# Designing a minibinder against a Bacteroidota glyoxalase

The target is glyoxalase from Bacteroidota bacterium.

Target sequence: MNRTEDLLKLRPKLRRIKNELNSTLVEKFQNSTLRPILKFQHDLLMLVFHTCLIKNKILFENLSESEKESTLTQLFQKELAFRNQSLGIIIGLFTLEEYSHFAQEPGAYTKRITAMLKQRILSTYDLV

Starting binder sequence: VKPKVEDYDTLEEYLRAFAQSNGMPPSPPLEEAVRTAAEEAGDDAVEAVHILKKLMKAIRAAQ

Predicted structure:
């Protein structure tokens, strides 16, 4: 078993490669690492979110768009189990090299991952 | 009526319907935004909606 090879093989193919010449390190990490992992983990992340909604007795589907945004912000700030589970699902699929990169700016990357998770949840509810 | 992604043959058709249902009239900037979102997101409709919403916000701010 080779952890790095197996993790990279699991990731979905994304068609586009954009902004490689002028992309920041954060943007390159977002496009090459975070987006494939978020897509791969999508169904699990939605189940974790649904569990959080049940625990908090939130009828998320019935909220307005602005109420959904504020509710997500509050859940990521205040529901520690939900926050840590969601981040761990993403970080746990990093290769060791990707983790070393993340660890150079963990606060900035954590904020980016959290923003991407919120945006993915919102967009999922836009589809239905 | 909110468009549903499964009701459309292509992601671009869905994204166009989504934008119009969100109050964006047809326009050249919107058509470019729809193509950009579909191309960048590939087969990830969730990501495509995210990109399109970002581009629609930019179009509204430029008016």
């Amino acid at each position: 078993m080779n952890r790095t090879e197996d993790l990279l093989k699991l990731r979905p193919k994304l068609r586009r490669i954009k902004n490689e010449l002028n992309s920041t390190l954060v943007e390159k990490f977002q496009n090459s690492t975070l987006r494939p992992i978020l897509k791969f983990q999508h169904d699990l992340l939605m189940l974790v979110f649904h569990t959080c909604l049940i625990k908090n007795k939130i009828l998320f589907e019935n909220l307005s768009e602005s109420e959904k945004e504020s509710t997500l912000t509050q859940l990521f700030q205040k529901e520690l189990a939900f926050r840590n589970q969601s981040l761990g699902i993403i970080i746990g699929l990093f290769t060791l090299e990707e983790y070393s990169h993340f660890a150079q700016e963990p606060g900035a990357y954590t904020k980016r991952i959290t923003a991407m998770l919120k945006q993915r949840i919102l967009s999922t509810y836009d589809l239905v | 009526v909110k468009p549903k992604v499964e009701d459309y043959d292509t992601l671009e058709e869905y994204l166009r319907a989504f934008a119009q249902s969100n109050g964006m009239p047809p326009s050249p900037p919107l058509e470019e935004a729809v193509r950009t979102a579909a191309e960048e997101a590939g087969d990830d409709a969730v990501e495509a909606v995210h990109i399109l919403k970002k581009l629609m916000k930019a179009i509204r701010a430029a008016q």

Every structure and binding effect described here is computed, not measured.

## Binder helices and their flanking loops

Problem 1. How does Y14→W + V46→K, in binder helices 1 and 3, affect the starting design?

Solution. The modelled interface deteriorates. Neither version has a reliable placement on the target, so no contacts can explain the effect of the larger ring and new charge. The starting design remains the template, the best design so far.

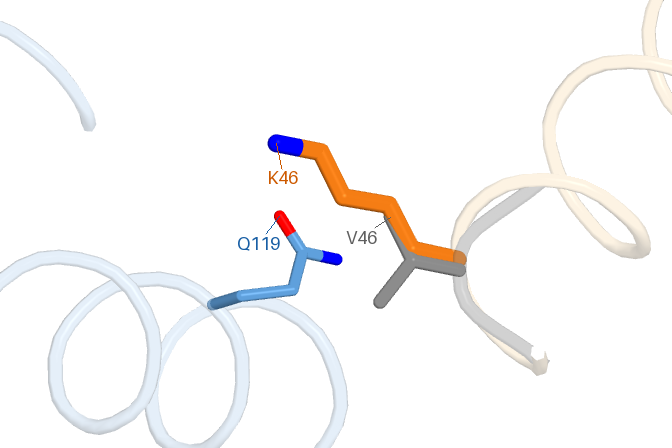
V46→K near target Q119, with the old binder overlaid on the new pose; close-ups show old side chains in gray, new ones in orange and target residues in blue. Dashes in these pictures mark polar contacts in a single prediction; some don't hold up in repeat predictions, and the text doesn't count them.

Problem 2. What follows from F18→A + D44→Y, in helix 1 and the loop before helix 3?

Solution. This step is predicted to be damaging and is dropped. It removes one aromatic ring and puts another in place of an acid, but docking stays too uncertain to say which matters.

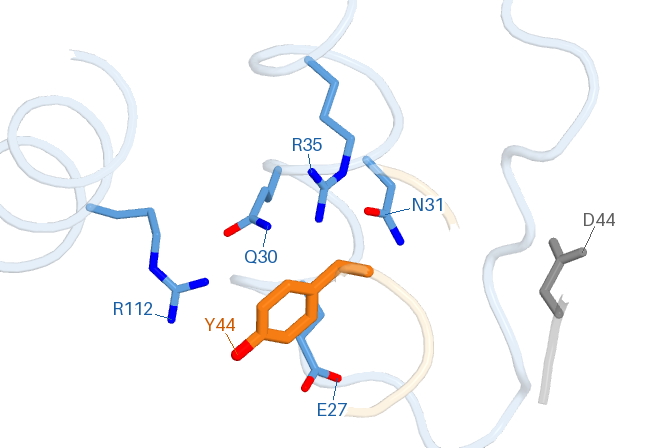
D44→Y with target E27, Q30, N31, R35 and R112, the old binder overlaid on the new pose.

Problem 3. What does D44→P + E47→R do at the start of helix 3?

Solution. Again the modelled interface deteriorates, and the template stands. Two negative charges give way to a rigid residue and a positive one, with no dependable pose to reveal a cause.

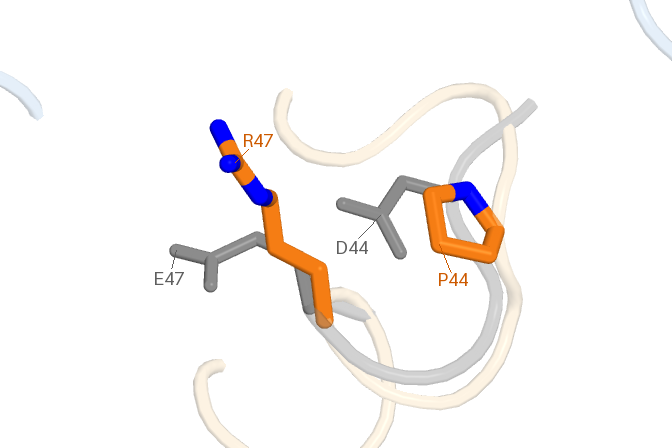
D44→P + E47→R, the old binder overlaid on the new pose, with no target residue close enough to draw.

Problem 4. How does K2→F + Y14→A fare, in the N-terminal loop and helix 1?

Solution. The pair is predicted to be tolerated, but brings no gain and is not kept. The binder still has no defined site, so this says little about what either position needs.

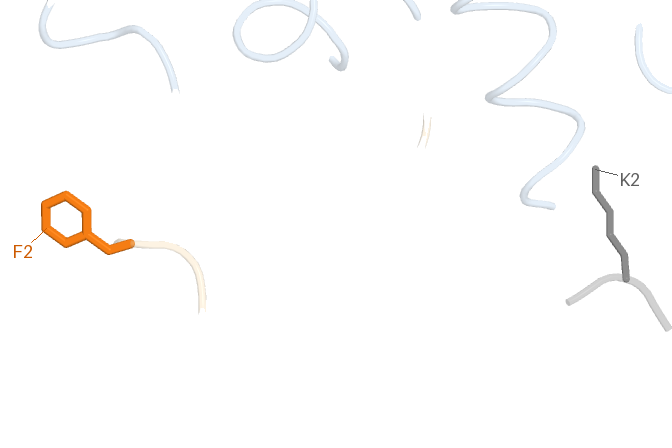
K2→F, the old binder overlaid on the new pose, with no target residue within drawing range.

## Around the start of helix 3

Problem 5. What is the effect of D43→Q + K53→I, before and within helix 3?

Solution. Removing these two charges is predicted to be damaging, so the template is unchanged. The complex remains unresolved, leaving the reason open.

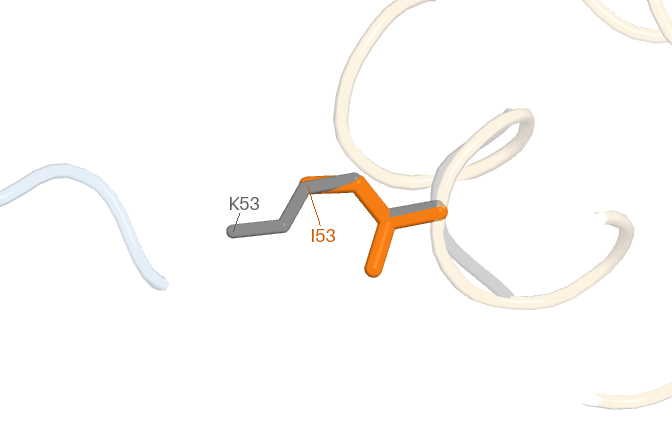
K53→I, the old binder overlaid on the new pose, with no target residue near enough to show.

Problem 6. What happens with D43→N + D44→N in the loop before helix 3?

Solution. The modelled interface deteriorates and the pair is discarded. Asparagine keeps roughly the shape of aspartate without its charge, so the loop's acidity may matter, although no trustworthy pose confirms this.

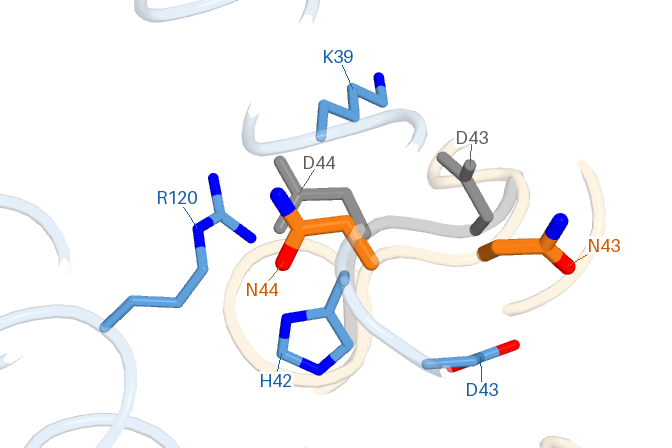
D43→N + D44→N with target K39, H42, D43 and R120, the old binder overlaid on the new pose.

Problem 7. How does the design respond to A38→N + A45→G, in helices 2 and 3?

Solution. The prediction is about level, and the template stays. Both new residues favor helices less than alanine does, but with docking still uncertain, no contact change can be identified.

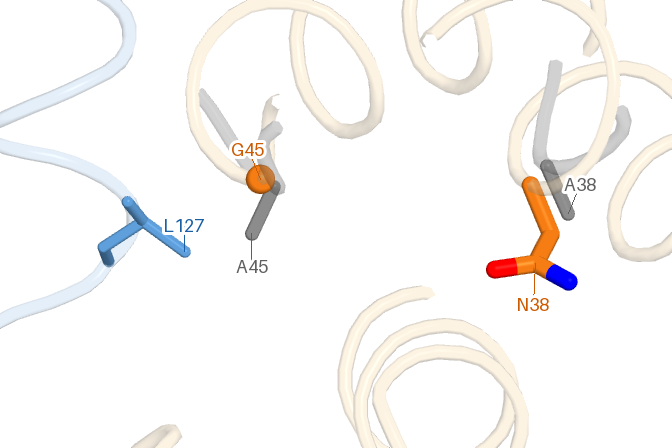
A45→G + A38→N, shown with target L127.

## The N-terminal loop and helices 1 and 3

Problem 8. What comes of the charge reversals K2→E + E47→R, in the N-terminal loop and helix 3?

Solution. They are predicted to be damaging and are set aside. E47→R has now appeared in two unfavorable steps, though never alone and never in a credible pose.

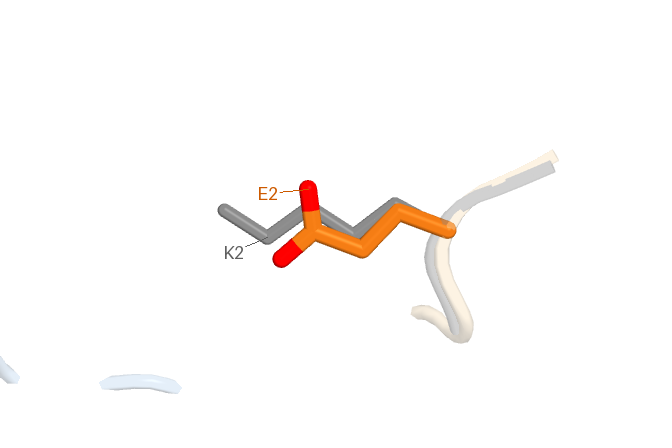
K2→E, the old binder overlaid on the new pose, with no target residue close enough to appear.

Problem 9. What does Y14→F + I51→L do in helices 1 and 3?

Solution. The modelled interface improves greatly, and this becomes the template. The binder now adopts a defined pose, with its F14 against target L127. Losing the tyrosine hydroxyl plausibly suits that nonpolar neighbor. Binder L51 makes no consistent target contact but could adjust the fold, so neither substitution can take sole credit.

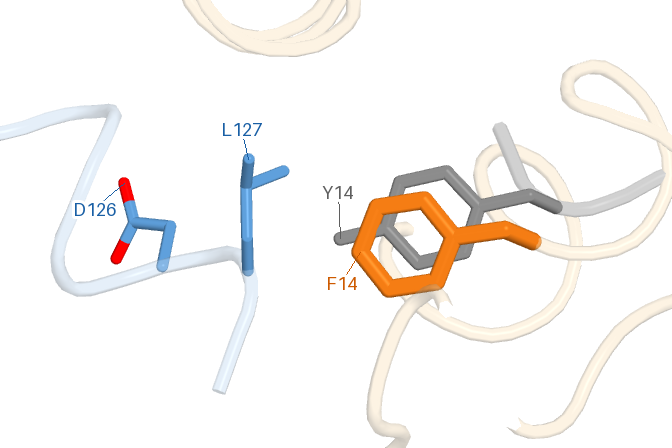
Y14→F, shown with target D126 and L127.

Problem 10. How does V5→I + V46→P fare, in the N-terminal loop and early in helix 3?

Solution. It is predicted to be highly advantageous and is carried forward. Like valine, binder I5 rests against target L127 and shares a backbone-to-backbone hydrogen bond with it. Binder P46 keeps valine's contacts with target H42, S123 and T124, but trades R120 for L127. Binder E40 gains a salt bridge to target K18, and a backbone hydrogen bond forms between binder H50 and target S123. Proline fits well in a helix's first turn and may steady this one, though both substitutions could contribute.

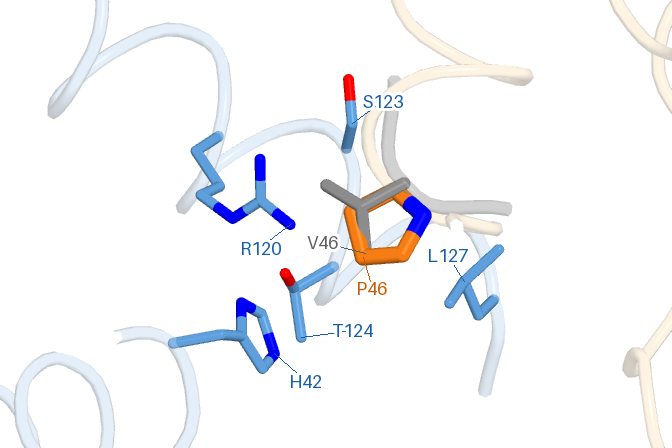
V46→P, shown with target H42, R120, S123, T124 and L127.

Problem 11. What results from K2→R + F18→R, in the N-terminal loop and helix 1?

Solution. The modelled interface deteriorates sharply, so the template is retained. Binder R2 preserves lysine's hydrogen bonds to the backbone of target Y125 and V128, and R18 lies against target D126 as phenylalanine did. Both arginines add salt bridges to D126, and binder P46 gains a backbone hydrogen bond with target S123. These gains do not explain the result. Perhaps the F18 ring supports the binder's fold, or two arginines crowd one acid.

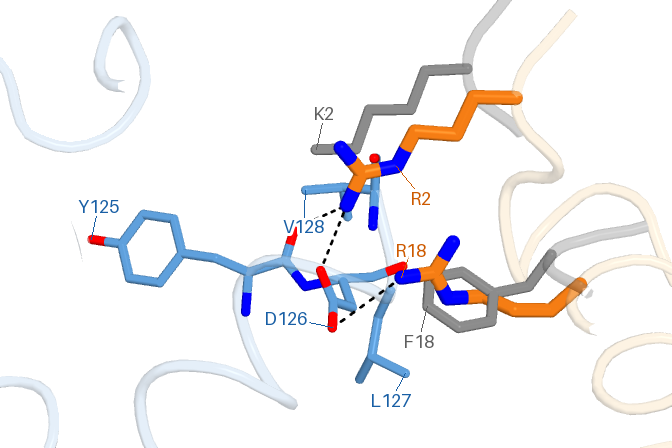
K2→R + F18→R, shown with target Y125, D126, L127 and V128.

## Binder position 5 and the three helices

Problem 12. What is the effect of I5→L + E39→T, in the N-terminal loop and helix 2?

Solution. The pair is predicted to be tolerated, without displacing the template. Binder L5 keeps both the packing and the backbone hydrogen bond with target L127. Binder E39's salt bridge to target R16 disappears and threonine finds no lasting partner, which suggests that this bridge is dispensable.

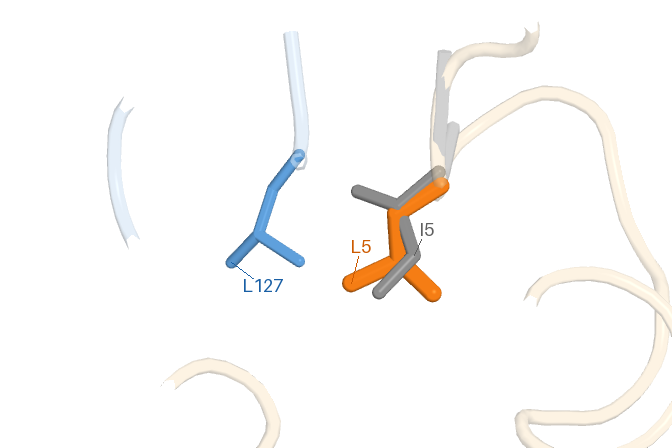
I5→L, shown with target L127.

Problem 13. What happens with I5→L + P46→V, which returns valine to helix 3?

Solution. This step is predicted to be damaging and is not adopted. Binder L5 again preserves the contacts with target L127. Binder V46 still meets target H42, S123 and T124, but touches R120 instead of L127, and the backbone hydrogen bond between binder H50 and target S123 is lost. Since I5→L was tolerated in the previous pair, losing proline is the likelier cause.

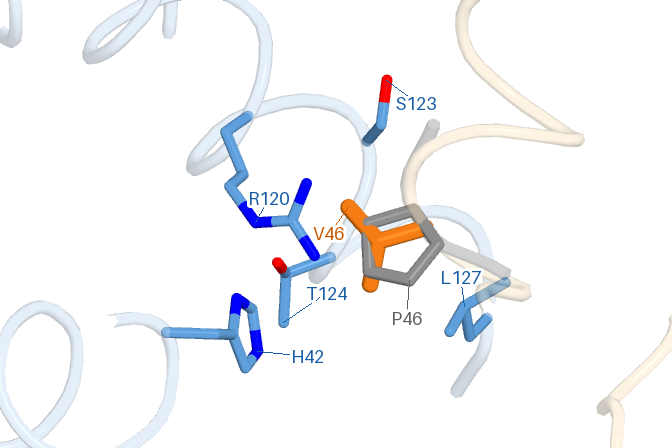
P46→V, shown with target H42, R120, S123, T124 and L127.

Problem 14. How does N22→R + A58→E fare, in helices 1 and 3?

Solution. The modelled interface improves, giving a new template. Binder N22 had no regular partner, whereas the long, positive R22 forms salt bridges with target E65 and D126. Binder K53 gains a hydrogen bond to target S123, while the bridge from binder E40 to target K18 is lost. Binder position 58 has no stable target contact before or after, so R22 is the more probable contributor, though it is not tested alone.

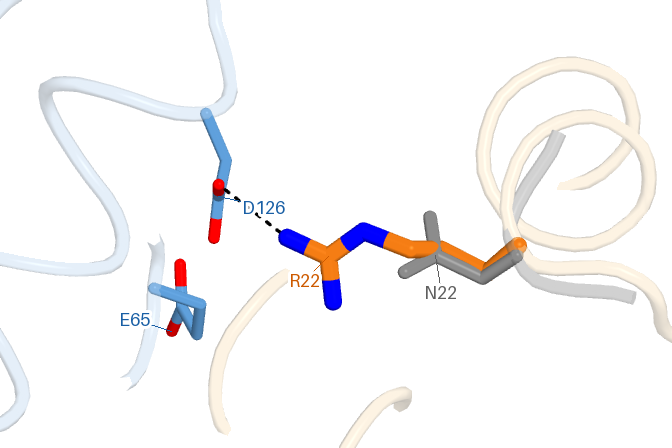
N22→R, shown with target E65 and D126.

Problem 15. What does F18→N + P46→L do in helices 1 and 3?

Solution. It is predicted to be severely damaging, and the template holds. In the template, binder F18 lies against target D126, and P46 against H42, S123, T124 and L127. The variant no longer docks reliably at all. Asparagine lacks the broad nonpolar ring and leucine is bulkier and more flexible than proline, so either or both could be responsible.

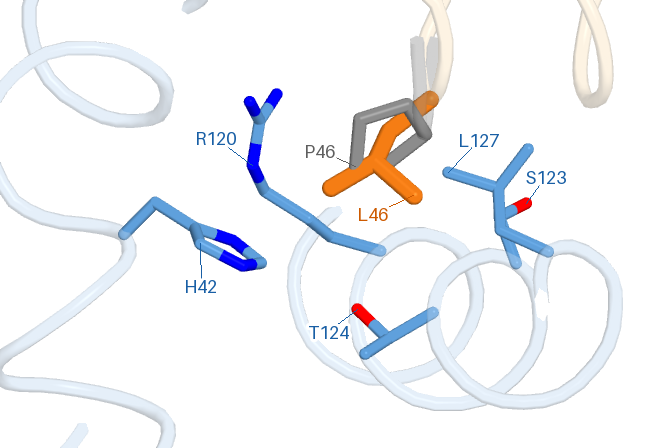
P46→L, shown with target H42, R120, S123, T124 and L127.

Problem 16. What follows from I5→L + P29→E, in the N-terminal loop and helix 2?

Solution. The modelled interface is essentially unchanged, and the pair is not kept. Binder L5 reproduces isoleucine's contacts with target L127. Neither proline nor glutamate at binder position 29 engages the target consistently, which may explain the tolerance.

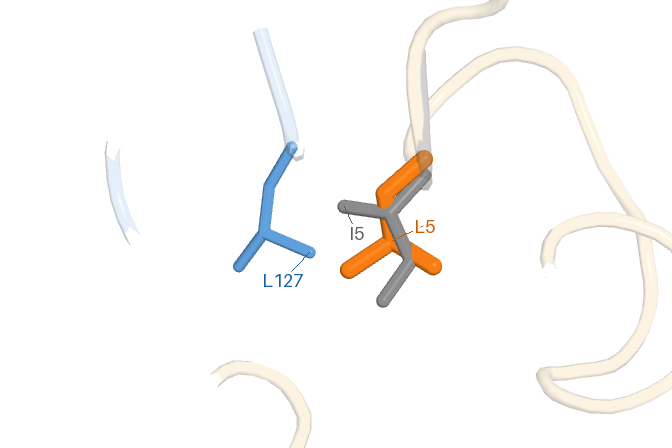
I5→L, drawn beside target L127.

## What this target wants from a binder

The best design is the template from step 14, carrying V5→I + Y14→F + N22→R + V46→P + I51→L + A58→E. Its modelled interface is confident and greatly improved over the start.

Final binder sequence: VKPKIEDYDTLEEFLRAFAQSRGMPPSPPLEEAVRTAAEEAGDDAPEAVHLLKKLMKEIRAAQ

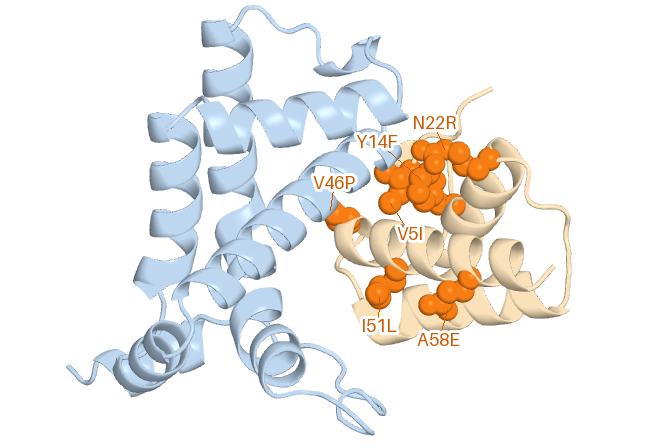
The whole final complex, with the target pale blue, the binder pale orange and side chains that differ from the start as orange spheres.

The predictions favor a binder that surrounds target residues 119 to 128. Target L127 draws nonpolar side chains from binder I5, F14, A45 and P46. Isoleucine and leucine both appear to serve at position 5, while proline is the best residue tried at 46. The binder's N-terminal loop also holds the target's tail, through the I5 backbone, K2's hydrogen bonds to Y125 and V128, and K4's packing against V128.

Polar partners ring this patch. Binder R22 pairs with target E65 and D126, K53 with D126 and S123, and H50 with Q119 and S123, while binder F18 and V49 lie against D126. On the target's basic side, the models favor acids: binder D43 meets K39, D44 meets R120, and E47 meets R35.

The predictions argue against replacing binder F18 or P46, or removing the acids at 43, 44 and 47, although all of this evidence comes from paired substitutions, and that on the acids from uncertain poses. They also caution against adding salt bridges for their own sake, since arginines at binder positions 2 and 18 together gain bridges to target D126 yet give a much poorer modelled interface.